# Designing a minibinder for a SPASM domain protein

A tryptophan sits on a short helix of our target, with a phenylalanine next door and a beta strand nearby. The target is a 4Fe4S-binding SPASM domain-containing protein from the Sulfolobaceae, possibly just one domain of it, and our minibinder has 77 residues. Every structure and binding effect we discuss is computed, and none is measured.

The target reads: MDTDILYSRIPIPTNWGEVGLVIAPNGDIYPGSEATSIPLSKLGNIKNDSLVEIWFSNPLLNKIRSLSFLREPCKSCEVKKLCRGGFRFNAYITKNDLFAPDPSCQLVKDYIGKS

The starting binder reads: QFLHQNPGKNISLREEKDDKGEDILVLEAYYGKDSEEEKKKKRKMLNIIKKQLKKSKRIKKKIKKALIKNIDEIISQ

Structure prediction before any mutation:
Amino acid sequence: MDTDILYSRIPIPTNWGEVGLVIAPNGDIYPGSEATSIPLSKLGNIKNDSLVEIWFSNPLLNKIRSLSFLREPCKSCEVKKLCRGGFRFNAYITKNDLFAPDPSCQLVKDYIGKS
Amino acid sequence: QFLHQNPGKNISLREEKDDKGEDILVLEAYYGKDSEEEKKKKRKMLNIIKKQLKKSKRIKKKIKKALIKNIDEIISQ
Repeated sequence: MDTDILYSRIPIPTNWGEVGLVIAPNGDIYPGSEATSIPLSKLGNIKNDSLVEIWFSNPLLNKIRSLSFLREPCKSCEVKKLCRGGFRFNAYITKNDLFAPDPSCQLVKDYIGKS
Repeated sequence: QFLHQNPGKNISLREEKDDKGEDILVLEAYYGKDSEEEKKKKRKMLNIIKKQLKKSKRIKKKIKKALIKNIDEIISQ
């Protein structure tokens, strides 16, 4: 595969677990501002949960950080550490699945189209 | 497509770099057009966060101190 072509077409990488946390007005905690629209991404609530413990120990964040959520074609992708599976919002709106491949990626489109 | 929600209503905790390139934590809260009831809710949540930070041993003392000062400044607005 031509890495230069692949690099120019990768989606926006996820920054969940890398940058910070967002607390909504009702106290719900999310991995990013866009994640407040994704109920499945809720990490806890400030009234009952520790932000610090969530940051270091939350299973969703650790799954994202480790890339253990990746599926084919992303699992075998040469640039997976750069792309990190792409944008989680795109996966959500298409599949209602936080861990699906990002459908904006041309390699993902090609993979699905061959099936 | 980046932001689809009303970020002025949220409290955000972000990692940034200081002038020396070291990681710091910054908490953002915006009162804007919040009602007094909404402001009271934000202050309550900020006090909960501050209490959690004071108890935590998982954050470097320098970063914890800076973040608590940031929270106190926001609460005083």

In the starting model, binder residues Ile11, Leu13 and Glu15 pair through their backbones with target Ile23, Leu21 and Val19. The binder's first helix lies against target Ile46 and Leu51, and the following loop covers Val52. Each round makes substitutions in the best design so far, which we call the reference.

## 1. Gln5 to Asn

Predicted affinity for the Gln5 to Asn variant stays about the same. In the binder's opening loop, Gln5 has no lasting hold on the target, and the shorter amide only grazes target Ser33. We keep the reference.

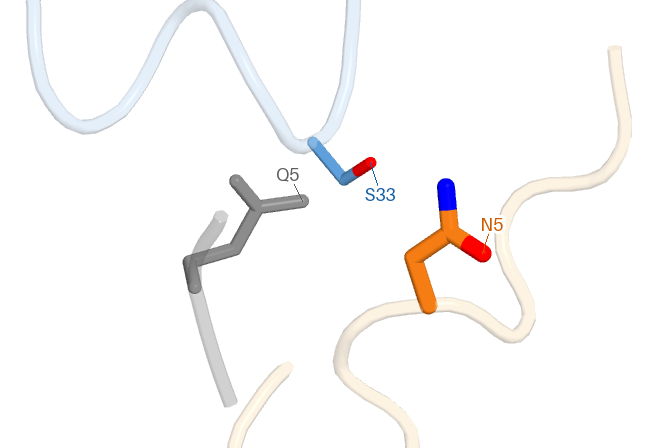
Gln5 to Asn near target Ser33, with the old binder overlaid on the new pose; in close-ups, old side chains are gray, new ones orange and target residues blue. Each close-up shows one of several predicted models, with close polar atoms joined by dashes; the text goes by what most predictions agree on, which may be fewer bonds.

## 2. Leu3 to Ser, Gln52 to Val, Arg58 to Ile

Carrying these substitutions, the binder is expected to attach about as firmly. Leu3 gives up target Ser33, helical Gln52 its hydrogen bonds to the backbone of Asp49 and Leu51, and Arg58 its salt bridge to Glu53. The binder also sits differently, so the tie does not show that these contacts are dispensable in the original pose.

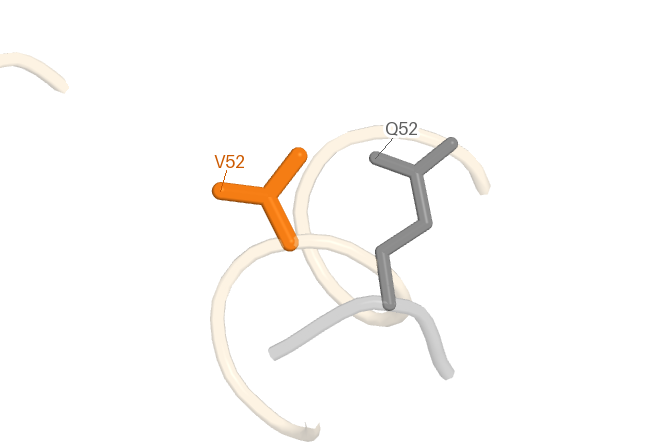
Gln52 to Val, with the old binder overlaid on the new pose and no target residue close enough to draw.

## 3. Gln1 to Glu

In the modelled complex, the Gln1 to Glu variant binds about as favorably as the reference. Neither terminal residue engages the target, which may be why the charge matters little. Elsewhere, binder Glu15 meets target Trp55, while binder Lys9 leaves Pro25.

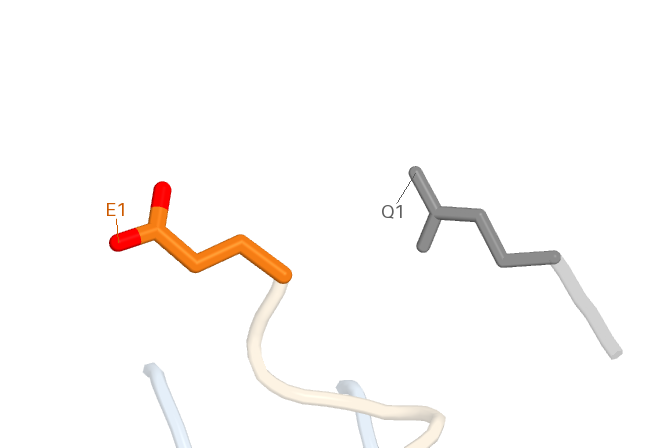
Gln1 to Glu, with the old binder overlaid on the new pose and no target residue within drawing range.

## 4. Leu3 to Tyr

With Leu3 changed to Tyr, the binder roughly matches the reference in predicted binding. Leucine rests on target Ser33, whereas tyrosine finds no stable partner. That loop contact seems to be worth little.

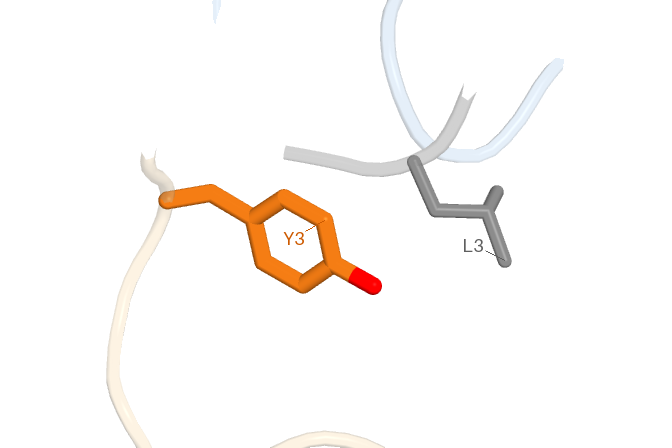
Leu3 to Tyr, with the old binder overlaid on the new pose and no target residue nearby to show.

## 5. Phe2 to His, Leu3 to Ile, Leu13 to Tyr

These three together give a worse predicted binder. No reliable placement emerges, so we have no new contacts to read. In the reference, Phe2 is free, Leu3 touches target Ser33, and Leu13 pairs with target Leu21. This round alone cannot separate their effects.

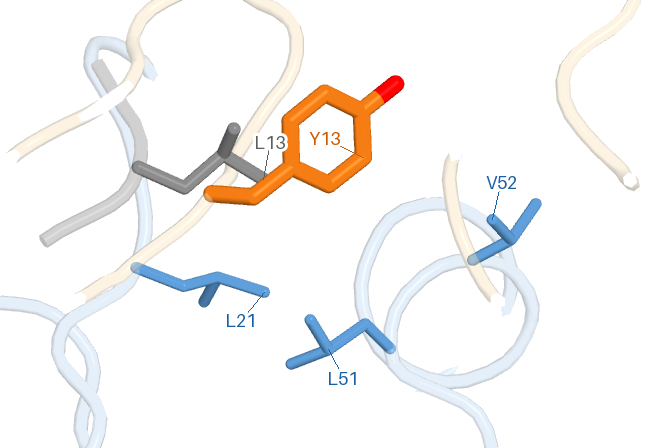
Leu13 to Tyr, laid onto the earlier pose beside target Leu21, Leu51 and Val52.

## 6. Leu13 to Tyr

The Leu13 to Tyr variant is predicted to bind less strongly, again with an uncertain pose. This substitution is therefore enough to do harm. Tyrosine could make the same backbone bond to target Leu21, so I suspect its rigid ring and hydroxyl fit poorly among the target's aliphatic side chains.

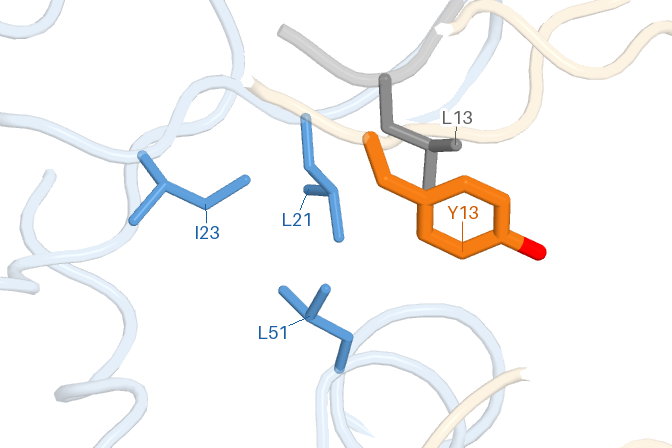
Leu13 to Tyr, placed on the earlier pose with target Leu21, Ile23 and Leu51.

## 7. Gln1 to His, Leu3 to Met, Ile11 to Val

Predicted affinity for this variant goes down, and its position on the target is unresolved. Ile11 both pairs with and leans against target Ile23, and valine offers one carbon less. Since positions 1 and 3 have tolerated other changes, Ile11 is the likeliest cause, though it is not isolated.

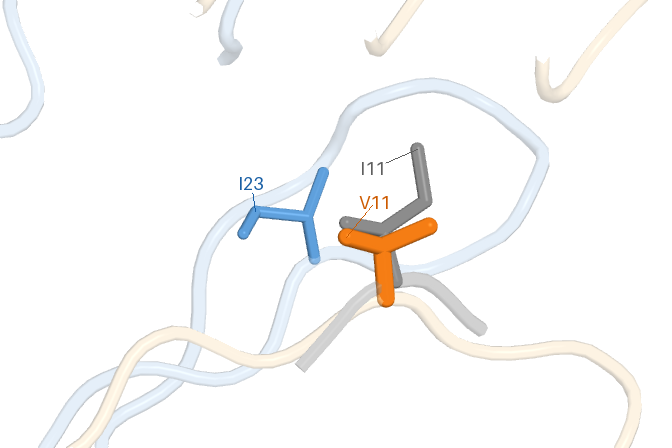
Ile11 to Val beside target Ile23.

## 8. Leu3 to Met, Ile11 to Ala, Leu13 to Phe

Carrying these changes, the binder is expected to attach less firmly. No trustworthy pose remains. Alanine removes most of the side chain that meets target Ile23, and phenylalanine puts another ring opposite Leu21. Either might disturb the strand pairing, and the loop change comes along too.

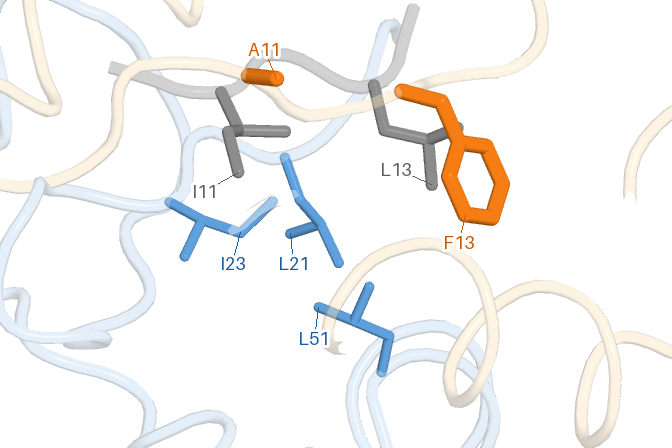
Leu13 to Phe and Ile11 to Ala, laid onto the earlier pose near target Leu21, Ile23 and Leu51.

## 9. Gln5 to Asn, Pro7 to Phe, Met45 to Ile

In the model, this variant binds about as favorably as the reference. Asn5 stays free, while Phe7 reaches target Ser33, which proline did not. On the binder's helix, Met45 lies against target Pro25 and Ile46, and isoleucine trades Ile46 for Ile23. One hydrophobic contact may simply replace another.

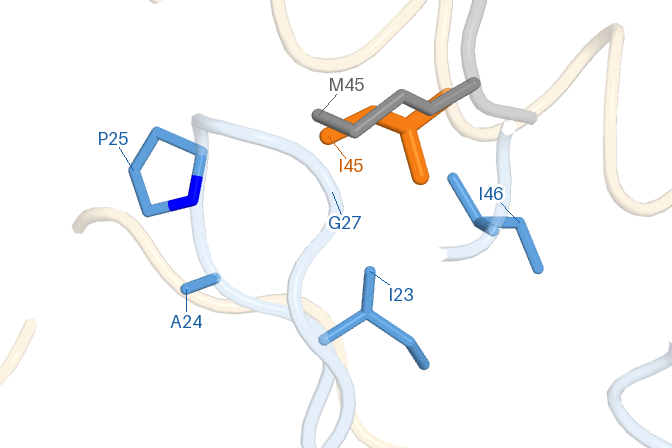
Met45 to Ile among target Ile23, Pro25 and Ile46.

## 10. Gln5 to His, Lys9 to Arg, Leu13 to Met

With these in place, predicted binding about matches the reference. His5 stays unengaged, and Arg9 rests on target Pro25 as lysine does. Met13 keeps the backbone bond to target Leu21 and adds side-chain contact with Leu21 and Trp55. A flexible nonpolar chain apparently fits where tyrosine does not.

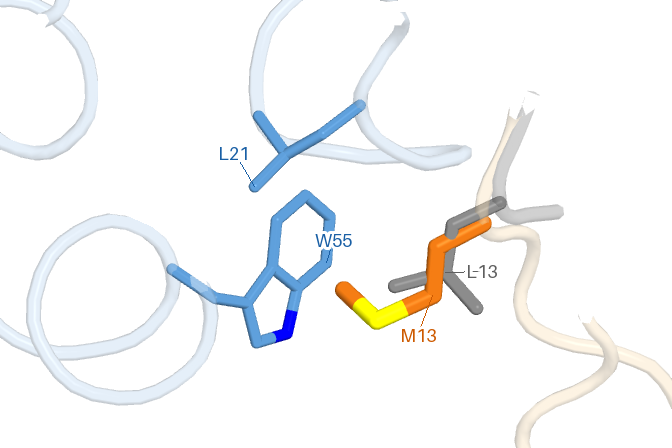
Leu13 to Met with target Leu21 and Trp55.

## 11. Phe2 to Val, Asn10 to Met, Ser56 to Leu

This trio makes a worse binder by prediction, with no dependable pose. In the reference, Asn10 touches target Val22 and Ser56 touches Val52. Both are small polar loop residues replaced by larger greasy ones, so crowding is plausible, but we cannot assign the blame.

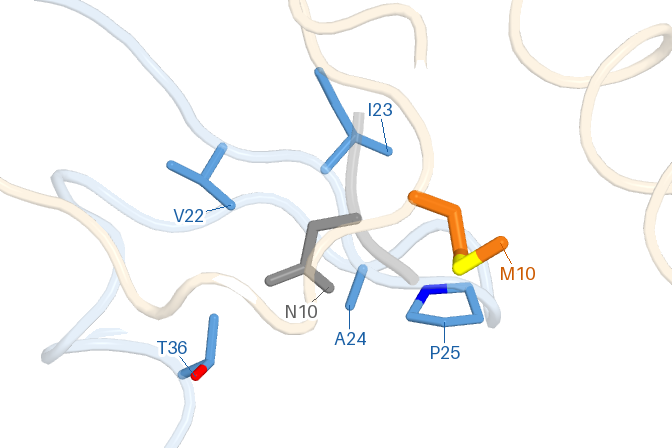
Asn10 to Met, set on the earlier pose near target Val22, Pro25 and Thr36.

## 12. Lys9 to Gln, Ile11 to Val, Arg58 to Lys

This variant is expected to bind less strongly, and its pose is unsettled. Lys9 normally meets target Pro25, while Arg58 bonds to Glu53 and Ser57. Lysine keeps arginine's charge but has fewer hydrogen-bond donors. Valine at 11 again accompanies a loss, which is suggestive without being proof.

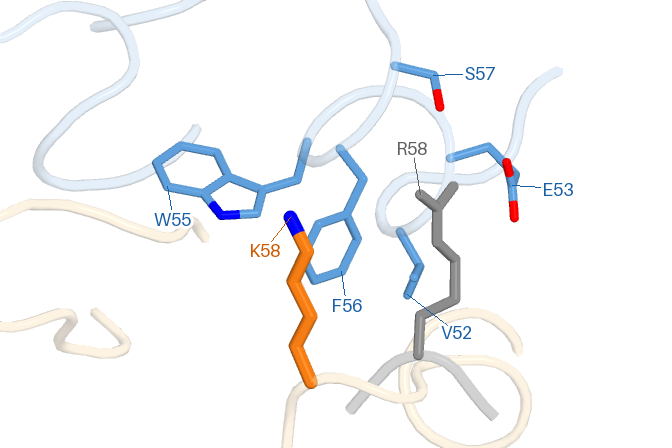
Arg58 to Lys, overlaid on the earlier pose near target Glu53, Phe56 and Ser57.

## 13. Gln5 to Ser

Predicted affinity for the Gln5 to Ser variant is about unchanged. Serine settles against target Ser33, where glutamine has no firm contact, and binder Arg14 reaches target Val19. Neither addition seems to count for much.

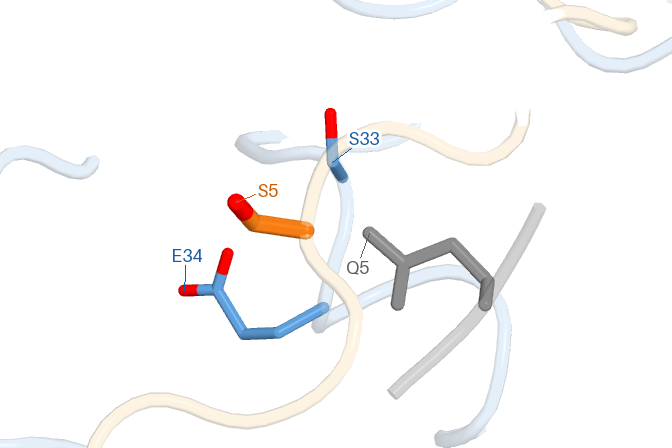
Gln5 to Ser near target Ser33 and Glu34, with the old binder overlaid on the new pose.

## 14. Leu3 to Ile, Ser12 to Pro, Leu13 to Val

Carrying this set, the binder should attach less firmly, according to the prediction, which cannot place it reliably. Ser12 only brushes target Leu21 and Val22, but it lies within the pairing strand. Proline lacks a backbone NH and tends to distort strands, while valine shortens its neighbor. Either could be responsible. Our reference is still the starting design.

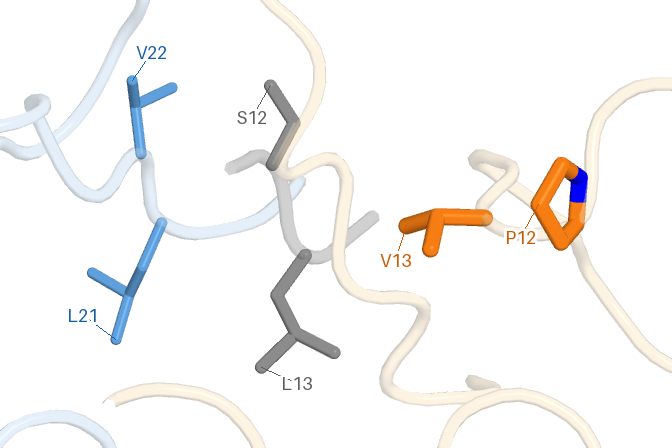
Leu13 to Val and Ser12 to Pro, laid onto the earlier pose by target Leu21 and Val22.

## 15. Lys41 to Glu

In the modelled complex, the Lys41 to Glu variant binds far more favorably than the reference. Lys41, on the binder's first helix, makes no lasting contact, and glutamate only just reaches target Lys47. Binder Arg14 also meets Val19, and Lys9 leaves Pro25.

These small shifts hardly explain so large a gain. My inference is electrostatic: charges act at a distance, so repulsion from Lys47 may turn into attraction. We carry Glu41 forward.

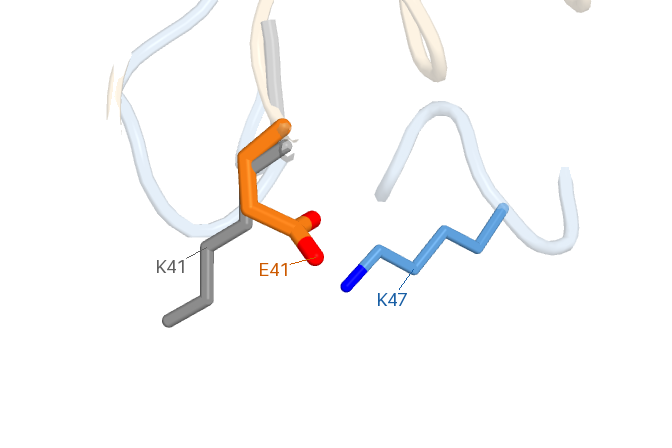
Lys41 to Glu beside target Lys47.

## 16. Gln5 to Asn, Ile59 to Thr, Ser76 to Ala

With these three in place, the binder outperforms the reference in predicted binding. Where Gln5 grazes target Thr36, Asn5 hydrogen-bonds to it and to the backbone of Ser33. Thr59 loosens the loop's contact with target Val52, and Ala76, in the second helix, remains clear of the target. Binder Leu13 and Glu15 also gain contacts with target Trp55.

Asn5 looks helpful, but it made no clear difference in round 1, so the credit stays shared. All three enter the reference.

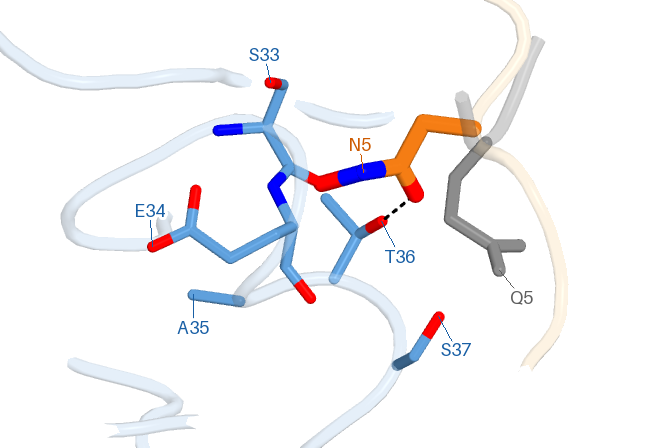
Gln5 to Asn near target Ser33 and Thr36.

## 17. Leu25 to Trp

Leu25 to Trp gives a far worse predicted binder. From the binder's second strand, leucine nestles against target Val52, Trp55 and Phe56. With tryptophan, the binder adopts another pose, in which residue 25 pairs with target Ile23. The large ring may not fit with this reference's surrounding side chains.

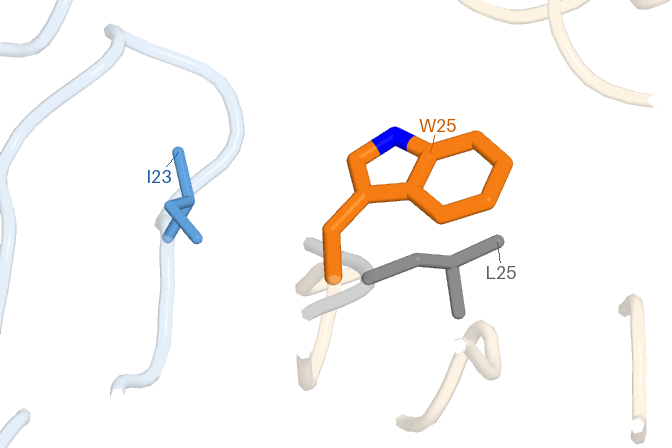
Leu25 to Trp beside target Ile23, with the old binder overlaid on the new pose.

## 18. Asn5 to Gln, Asn6 to Tyr, Thr59 to Ile

This variant is predicted to bind much less strongly. Gln5 exchanges the bonds to target Ser33 and Thr36 for one to Ser37, Tyr6 finds no partner, and Ile59 regains Val52. Binder Leu13 and Glu15 both lose target Trp55. Those lost contacts may explain the drop, though no single substitution is isolated.

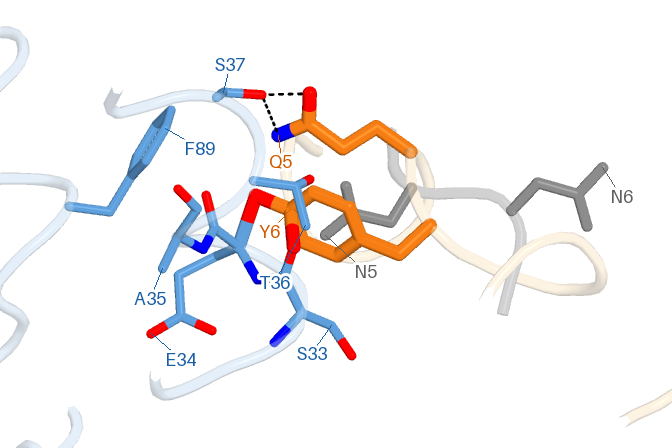
Asn5 to Gln and Asn6 to Tyr near target Ser33, Thr36, Ser37 and Phe89.

## 19. Glu15 to Leu, Leu25 to Trp, Thr59 to Ile

Predicted affinity for this variant goes up. Leu15 keeps the backbone bond to target Val19 and rests on Trp55, giving up glutamate's hydrogen bond to that ring. Trp25 now lies against target Trp55 and Phe56, without leucine's contact to Val52. Ile59 meets Phe56, whereas threonine only skims Val52. Binder Glu41 also forms a salt bridge with target Lys47.

Notice that Trp25 and Ile59 have each appeared in a much poorer variant. Together with Leu15, they plausibly form a nonpolar cluster that accommodates the large ring. We keep all three.

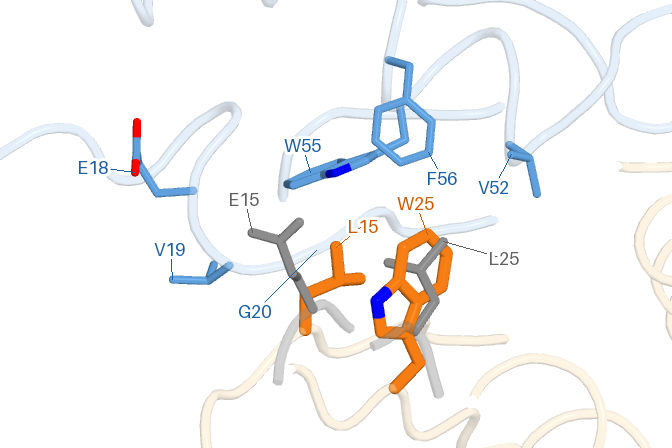
Glu15 to Leu and Leu25 to Trp near target Val19, Trp55 and Phe56.

## What this target wants

The best design overall comes from round 19: QFLHNNPGKNISLRLEKDDKGEDIWVLEAYYGKDSEEEKKEKRKMLNIIKKQLKKSKRIKKKIKKALIKNIDEIIAQ

It is predicted to bind far better than the start, with a confidently modelled interface. It carries Asn5, Leu15, Trp25, Glu41 and Ala76, with Ile59 restored.

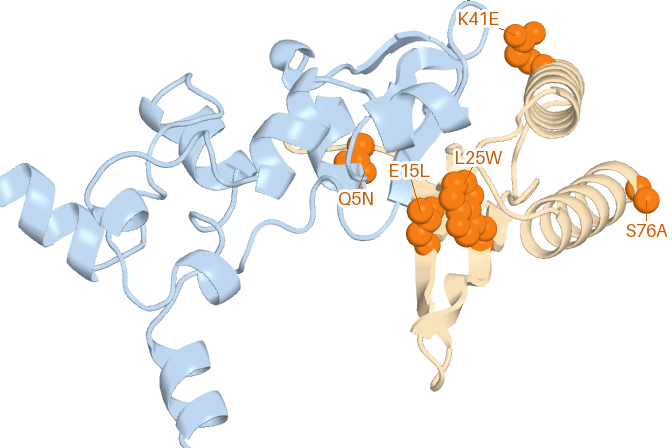
The final complex, with the target pale blue, the binder pale orange and side chains that differ from the start as orange spheres.

The predictions favor a binder strand that pairs with target Val19, Leu21 and Ile23, with isoleucine at binder position 11 and leucine, or perhaps methionine, at 13. Over target Trp55 and Phe56, they favor Leu15, Trp25 and Ile59 as a set. Opposite target Lys47 they favor a negative charge, and Glu41 is the clearest single gain.

The binder's helix supplies nonpolar Met45, Ile48 and Ile49 around target Ile46. The final model also retains binder Gln52 for hydrogen bonds to the target backbone and Arg58 for a salt bridge to target Glu53. The first few binder residues seem to matter less.

The predictions argue against tyrosine at 13, lysine at 41, and tryptophan at 25 introduced alone. More tentatively, since these come only in combinations, they discourage smaller side chains at 11 and proline in the pairing strand.